# Designing a minibinder against the AP complex subunit sigma

What does the binder cover? The target is the AP complex subunit sigma from Pezizales, and the starting binder sits on a greasy patch made by the target's L116, I119, F120 and F122. Charged and polar groups border it: the target's D117, N121 and E123.

Target sequence: MINAVLVFNNNGQPRLTKFYSQIDVSLQQKLLNQIFTLVASRPPTACNFLPLPPLLAGAASTAFSTDNPTRVIYRHYATLYFIIISDDLESELGLLDLIQVFVEALDRLFENVCELDLIFNFETLHQVLAEMVQGGCVVETDIGKVVSAVRDAKGVVRRPVGGGIHKVTGRSRGSSAGLSGDGGGAVWTGR

Starting binder sequence: SLYFFSENEKRLLRAMNEPFRMYDAGDDRYEEYLEDLAKQYSPEEAEFMRELMRLRREYRRIKR

The two are predicted to dock like this:
């Protein structure tokens, strides 16, 4: 079971916080701060999944109402951390792949997706996640289906430019940005 | 630093819909409209709304 999906910027500011159980707000804040500190302290070469440390494991067991071991699965994309908190019944490699699908779906919806896209389109961000994960269970992993379902729900009239442009917001103003923002950060512009 | 964790922050972001539309449409009166709108909010909330406008201007520059 997936217990939470979290997105933070490099400063530890949340951009998405989804908990799949009812958790006291003060406990949510404590977990958010501790999980970000844990993940952000890791070197770039560290494994992208780990068990929760003993100090956090008790708080997570209480918060998620589970005796099952809790895992942290994450990917760092330039300016954003994508984090999944799950029990040990989920495949860690499968959840790493799920993060990749989530990010690629966002990139199709927002041309050269960046942090400001998530800020100004937070409802769309939650809709993308809702198409992929329901009640802590993975229900869709096909990027095309996720993107199509989100676009249909919004009723956005879409005009392809260059045969693959993802559009959710006001690109009708004309001139497109450069083809790729930064050659190193393929999915994110690093802004 | 902006994030969408509280219902008040979501409410403030939605209140910014009209200043954002004015800016996006090139209506130079968006600043005056925003300052009049911000008078209905606390000083802290008004400061947050001004920061949202600054970020919107950067966002439109990036996504041009």
């Amino acid at each position: 079971m997936i217990n939470a999906v979290l997105v933070f910027n490099n400063n530890g500011q949340p951009r998405l916080t989804k908990f799949y159980s009812q958790i006291d707000v003060s406990l949510q804040q404590k977990l958010l701060n501790q999980i970000f500190t844990l993940v952000a302290s890791r070197p770039p070469t560290a494994c992208n999944f780990l068990p929760l440390p003993p100090l956090l494991a008790g708080a997570a067991s209480t918060a998620f109402s589970t005796d099952n071991p809790t895992r942290v699965i994450y990917r760092h994309y330039a300016t954003l951390y994508f984090i999944i908190i799950s029990d040990d019944l989920e495949s860690e490699l499968g959840l790493l792949d799920l993060i990749q699908v989530f990010v690629e779906a966002l990139d199709r919806l927002f041309e050269n997706v960046c942090e400001l896209d998530l800020i100004f389109n937070f409802e769309t961000l939650h809709q993308v996640l809702a198409e992929m994960v329901q009640g802590g269970c993975v229900v869709e992993t096909d990027i095309g289906k996720v993107v199509s379902a989100v676009r249909d729900a919004k009723g956005v009239v879409r005009r392809p430019v260059g045969g693959g442009i993802h559009k959710v917001t006001g690109r009708s103003r004309g001139s497109s940005a450069g083809l790729s923002g930064d050659g190193g950060g393929a999915v994110w512009t690093g802004r | 630093s902006l994030y969408f964790f509280s219902e008040n922050e979501k409410r403030l972001l939605r209140a910014m819909n009209e200043p954002f539309r004015m800016y996006d449409a090139g209506d130079d009166r968006y600043e005056e409209y925003l300052e009049d709108l911000a008078k209905q909010y606390s000083p802290e909330e008004a400061e947050f709304m001004r920061e949202l406008m600054r970020l919107r201007r950067e966002y439109r520059r990036i996504k041009r």

The 64-residue binder meets this patch mainly with helix 1 and helix 3. Its F4, K10, L13, F20 and L55 pack against the greasy residues, R14 pairs with the target's E123, and Y59 and K63 reach D117. Structures and binding effects alike come from computation, not from any laboratory measurement.

Each candidate below changes the parent, the best design so far. All mutations are in the binder.

## 1. Y3F and L55E

Y3, in the opening loop, has no lasting contact with the target. L55, on helix 3, packs on the target's L116 and F120. Compare the Y3F and L55E double variant with the parent: which binds the target more tightly?

Prediction: The parent does. The model gives no trustworthy placement for either new side chain. A likely contributor is the acid at position 55, since a charge suits a greasy contact poorly, but the two mutations are not separated.

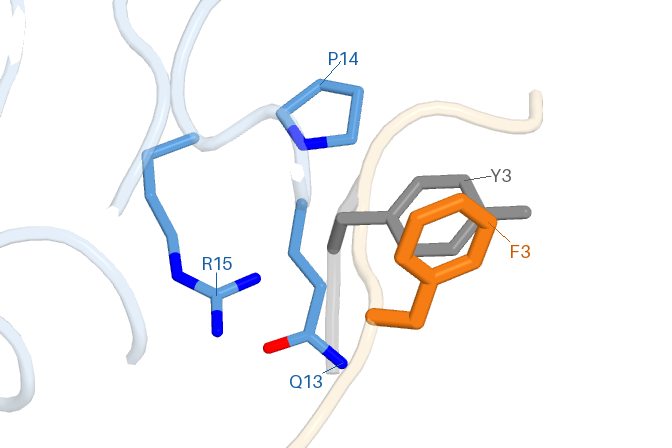
Close-up of Y3F near the target's Q13, P14 and R15, with the old side chain gray, the new one orange and the target's residues blue. Throughout, dashed lines are the polar contacts of just the one model drawn; only those that persist from model to model count as bonds in the text.

## 2. Y59F and R64H

Y59, on helix 3, packs on the target's L116, D117 and F120 and hydrogen-bonds to D117 and N121. R64, at the chain's end, has no steady partner. If Y59F and R64H were made together, would binding suffer?

Prediction: Yes, binding would suffer, and neither new residue is placed reliably. Phenylalanine lacks tyrosine's hydroxyl, so losing the hydrogen bonds at position 59 may be part of the cause. R64H could also contribute.

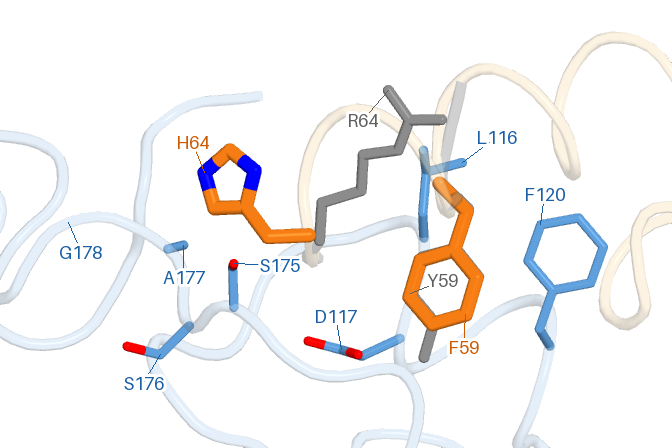
Close-up of Y59F and R64H, the variant laid onto the earlier design's pose, near the target's L116, D117 and F120.

## 3. F5P

F5, in the opening loop, makes only a glancing contact with the target's T17. Does F5P render the binder less effective at binding the target?

Prediction: No, more effective. F5P is carried forward into the new parent. The binder shifts in its modelled pose, and P5 now packs on the target's F122. A compact, nonpolar residue plausibly suits that aromatic neighbor.

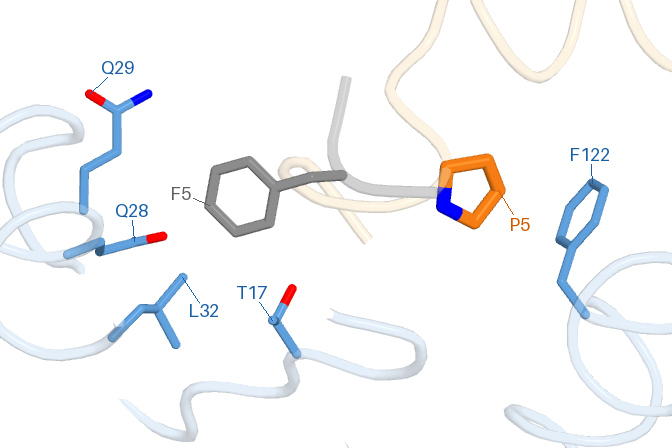
Close-up of F5P near the target's T17, Q28, Q29, L32 and F122.

## 4. S6D and K10M

S6, at the start of helix 1, touches nothing steadily. K10, one turn further along, packs on the target's F122. Do S6D and K10M together reduce the binder's affinity for the target?

Prediction: Yes, they reduce it, so the parent stays. D6 finds no steady contact and M10 still packs on F122. The pose shifts: the backbones of L2 and F4 gain hydrogen bonds to the target's R15 and P14, while P5 loses F122. That loss may matter, though the pair hides which mutation is responsible.

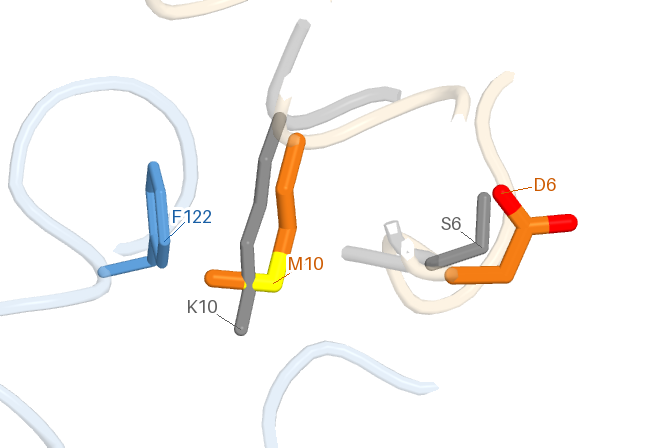
Close-up of K10M and S6D near the target's F122.

## 5. K10M

Here the position 10 mutation is made alone, again replacing a lysine that packs on the target's F122. Is the K10M variant predicted to be the better binder?

Prediction: No, predicted worse; the parent is kept. M10 makes no steady contact in the shifted pose, and P5 again leaves F122. L13 gains packing on the target's F120 and R14 gains packing on F122, yet these do not appear to compensate. A nonpolar side chain probably helps little if it does not reach the greasy surface.

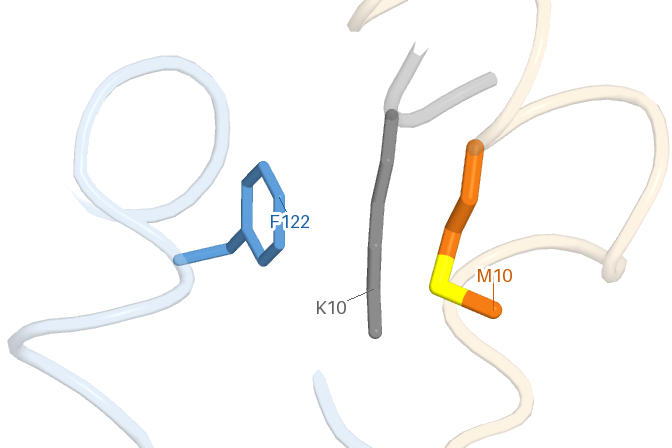
Close-up of K10M near the target's F122.

## 6. Y3F and R56Y

In the current parent, Y3 packs on the target's T17, V25, Q28, Q29 and L32. R56, on helix 3, packs on F120. Would Y3F and R56Y hurt how this binder sticks to the target?

Prediction: Yes, they're predicted to hurt, and the parent remains. Y56 keeps its packing on F120 and L13 gains some there, but F3 moves to the target's Q13 and P14, leaving all five of Y3's former neighbors. That lost contact is a plausible reason, though R56Y is not ruled out.

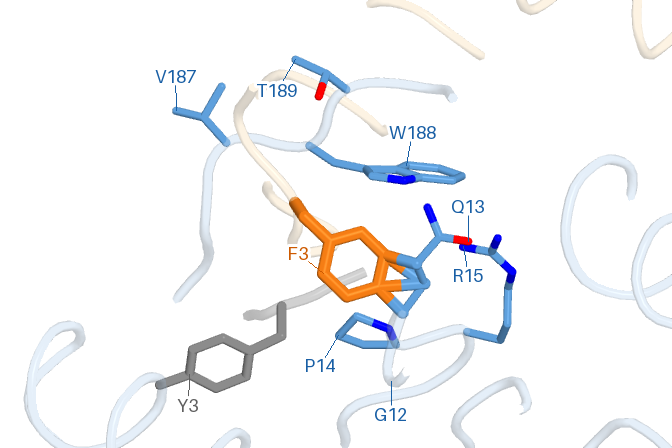
Close-up of Y3F, the old binder laid onto the new pose, near the target's Q13, P14, R15 and W188.

## 7. E9M and K10M

E9, on helix 1, has no steady contact with the target, while its neighbor K10 packs on F122. Compare the E9M and K10M double variant with the parent: which binds more tightly?

Prediction: The double variant does, and both mutations are carried forward. M9 packs on the target's F122, and M10 packs on F122, E123 and H126. The pose shifts, so Y3 gains a hydrogen bond to T17, S6 gains one to T17's backbone, and P5 trades F122 for V25. F4 lets go of I119. Two nonpolar side chains beside an aromatic ring are a likely benefit; K10M alone was predicted to hurt, and E9M alone is untested.

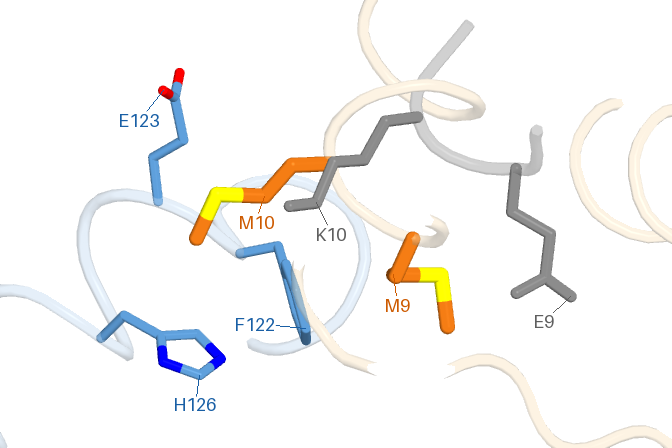
Close-up of K10M and E9M near the target's F122, E123 and H126.

## 8. Y3R

Y3 now packs on the target's P14, T17, Q28, Q29 and L32, with hydrogen bonds to T17 and Q28. If Y3R were made, would binding to the target suffer?

Prediction: Yes, binding would suffer badly, and the parent stands. R3 holds no steady contact, the pose shifts, and P5 loses the target's V25. Arginine has no aromatic ring to replace tyrosine's, which probably contributes.

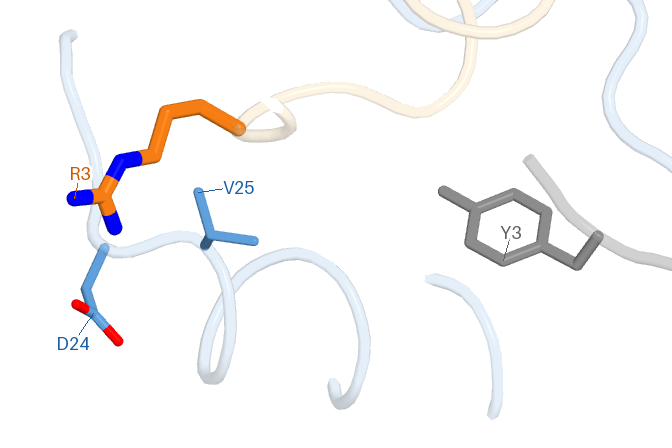
Close-up of Y3R, the old binder laid onto the new pose, near the target's D24 and V25.

## 9. M10W

M10 packs on the target's F122, E123 and H126. Does M10W render the binder less effective at binding the target?

Prediction: Yes, much less effective, so M10 stays. W10 still packs on F122 and H126 but not on E123. The pose shifts, costing Y3 its hydrogen bond to T17 and its packing on Q28, and P5 its packing on V25. Tryptophan's greater bulk may be what disturbs the fit.

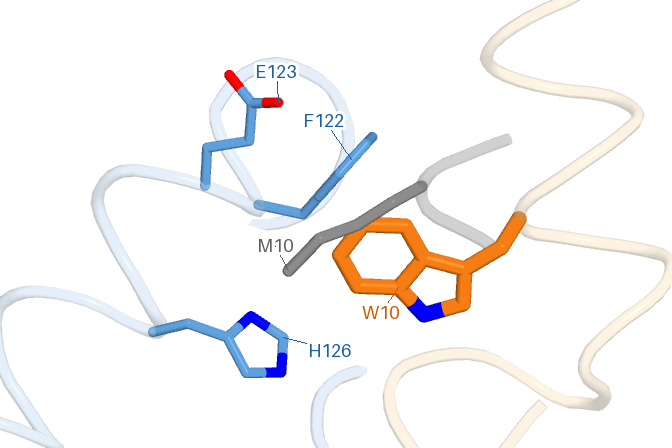
Close-up of M10W near the target's F122, E123 and H126.

## 10. M10Q and F20A

M10 has the same three neighbors as before, and F20, further along helix 1, packs on the target's F120. Do M10Q and F20A together reduce the binder's affinity?

Prediction: Yes, they reduce it sharply; neither is kept. The model cannot settle either new side chain. Glutamine is more polar than methionine and alanine much smaller than phenylalanine, so both probably weaken greasy packing. Their separate shares are unknown.

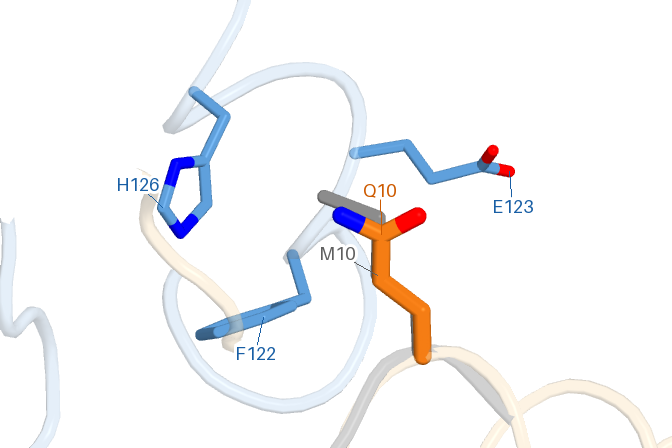
Close-up of M10Q, the variant laid onto the earlier design's pose, near the target's F122, E123 and H126.

## 11. L55Y

L55 packs on the target's L116 and F120. Is the L55Y variant predicted to be the better binder here?

Prediction: No, predicted worse, and the parent keeps its leucine. Y55 packs on L116, I119 and F120 and hydrogen-bonds to the target's R15. On paper that is more contact, not less, so the contacts do not explain the result.

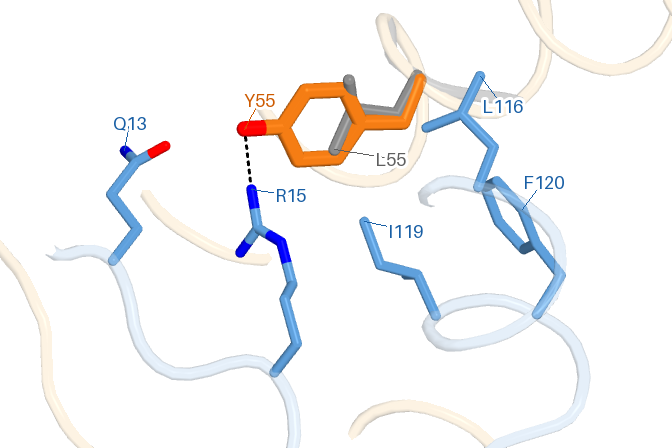
Close-up of L55Y, the old binder laid onto the new pose, near the target's R15, L116, I119 and F120.

## 12. S6D

In this parent, S6 hydrogen-bonds to the target's T17 backbone and to H126, and packs on F122. Would S6D hurt how this binder sticks to the target?

Prediction: No, it should help, actually, and S6D joins the parent. D6 keeps those contacts, adds a hydrogen bond to T17's side chain and packs on T17 and H126. Elsewhere, K63 gains packing on the target's C114 and D117. An acidic group offers more hydrogen-bonding capacity than serine's hydroxyl, a likely advantage now that position 6 reaches polar partners.

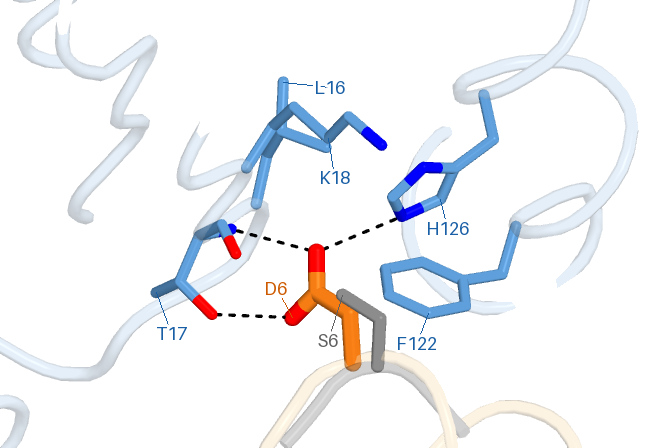
Close-up of S6D near the target's L16, T17, K18, F122 and H126.

## 13. E58I

E58, on helix 3, packs on the target's L116. Compare the E58I variant with the parent: which binds the target more tightly?

Prediction: Neither; they look equivalent, and the parent keeps E58. I58 also packs on L116, while K63 loses its packing on the target's C114 and D117. A greasier side chain beside L116 may be offset by that loss.

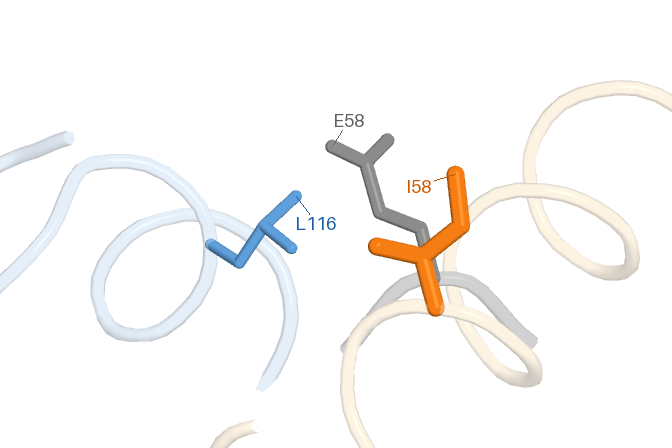
Close-up of E58I near the target's L116.

## 14. L13F and L55R

L13, on helix 1, packs on the target's F122, and L55 packs on L116 and F120. If L13F and L55R were made together, would binding suffer?

Prediction: Yes, binding would suffer greatly, and the parent is unchanged. Neither new side chain has a dependable modelled position. Arginine's charge is a poor match for the greasy surface at position 55, a probable factor, but L13F may share the blame.

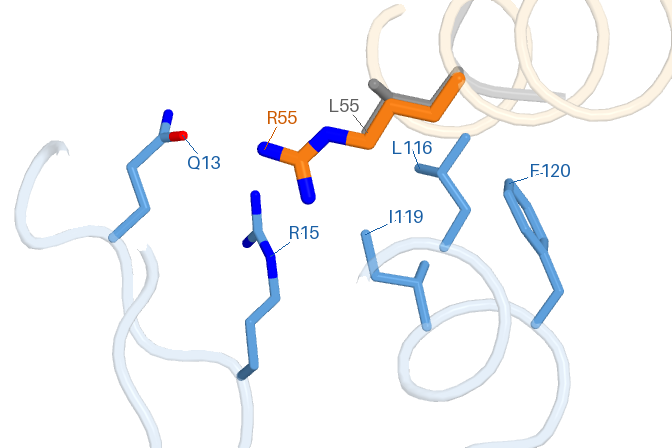
Close-up of L55R, the variant laid onto the earlier design's pose, near the target's R15, L116, I119 and F120.

## 15. L2V and Y33E

L2, in the opening loop, and Y33, on helix 2, both lack steady contacts with the target. Do L2V and Y33E render the binder less effective?

Prediction: No, more effective, and both are carried forward. V2 and E33 still make no steady contact, so the interface offers no explanation, and the benefit cannot be assigned to either one.

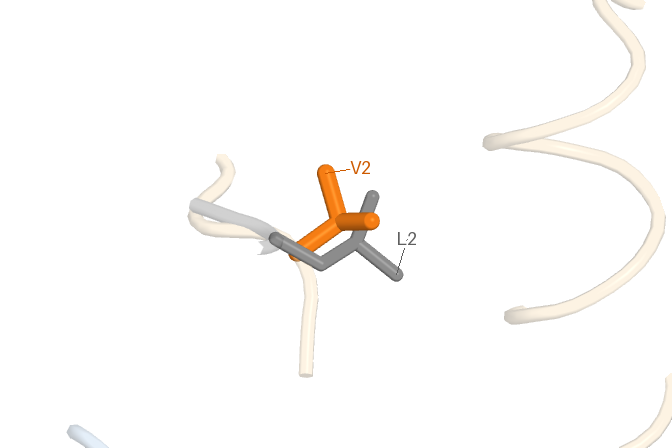
Close-up of L2V, with no target residue close enough to be drawn.

## 16. Y3L and D6E

Y3 packs on the target's P14, T17, V25, Q28, Q29 and L32 and hydrogen-bonds to T17 and Q28. D6 hydrogen-bonds to T17 and H126 and packs on L16, T17, F122 and H126. Do Y3L and D6E together reduce the binder's affinity for the target?

Prediction: Yes, they reduce it heavily, and the parent survives. L3 packs only on P14. E6 keeps its hydrogen bonds but loses packing on L16 and H126. The pose shifts, and P5, M10 and K63 each lose a contact. Leucine's side chain cannot hydrogen-bond, which probably matters, though D6E may add to the damage.

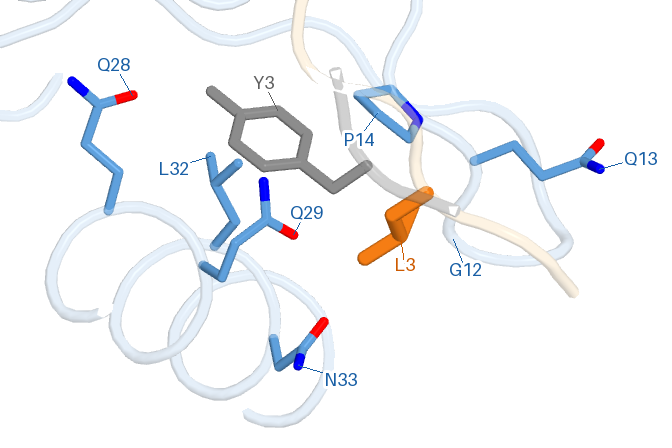
Close-up of Y3L near the target's P14, Q28, Q29 and L32.

## Which design comes out ahead?

The best design is the parent carrying F5P, E9M, K10M, S6D, L2V and Y33E. It is predicted to bind far better than the starting binder, with a confidently modelled interface.

Final binder sequence: SVYFPDENMMRLLRAMNEPFRMYDAGDDRYEEELEDLAKQYSPEEAEFMRELMRLRREYRRIKR

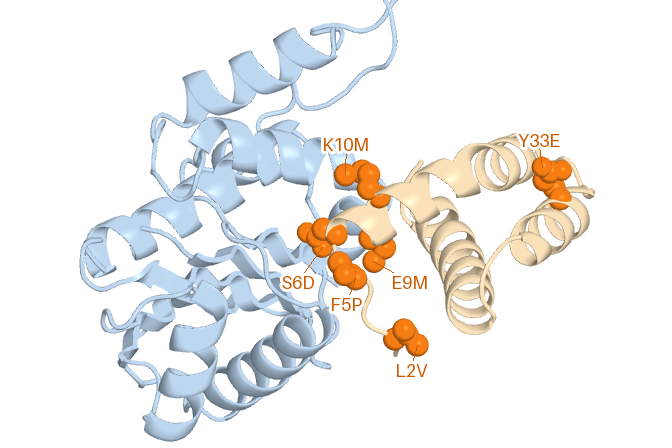
The whole final complex, target pale blue and binder pale orange, with the side chains that differ from the start as orange spheres.

## What does this target want from a binder?

The predictions favor a tyrosine at position 3, where it combines packing with hydrogen bonds to the target's T17 and Q28. Every replacement tried there came out worse, though only arginine was tested alone. Proline at 5 is favored, and so is aspartate at 6, provided the pose brings it to T17 and H126; in an earlier pose, paired with K10M, it found no contact.

Around the target's F122, the predictions favor methionines at 9 and 10 together. At 10, tryptophan appears too disruptive, and glutamine fared poorly alongside F20A. Leucine at 55 suits L116 and F120: tyrosine did worse alone, and acidic or basic replacements did worse in combination. L13 and F20 look worth keeping as greasy contacts, but their mutations were never isolated.

At the polar edge, Y59 is best left with its hydroxyl, a lesson blurred by R64H. R14 and K63 offer positive charge to the target's E123 and D117, but neither was varied. Position 58 seems tolerant, with glutamate and isoleucine equivalent. Above all, the predictions advise against judging a mutation by its local contacts alone: L55Y gained contacts and lost ground, while L2V with Y33E improved the design without touching the target.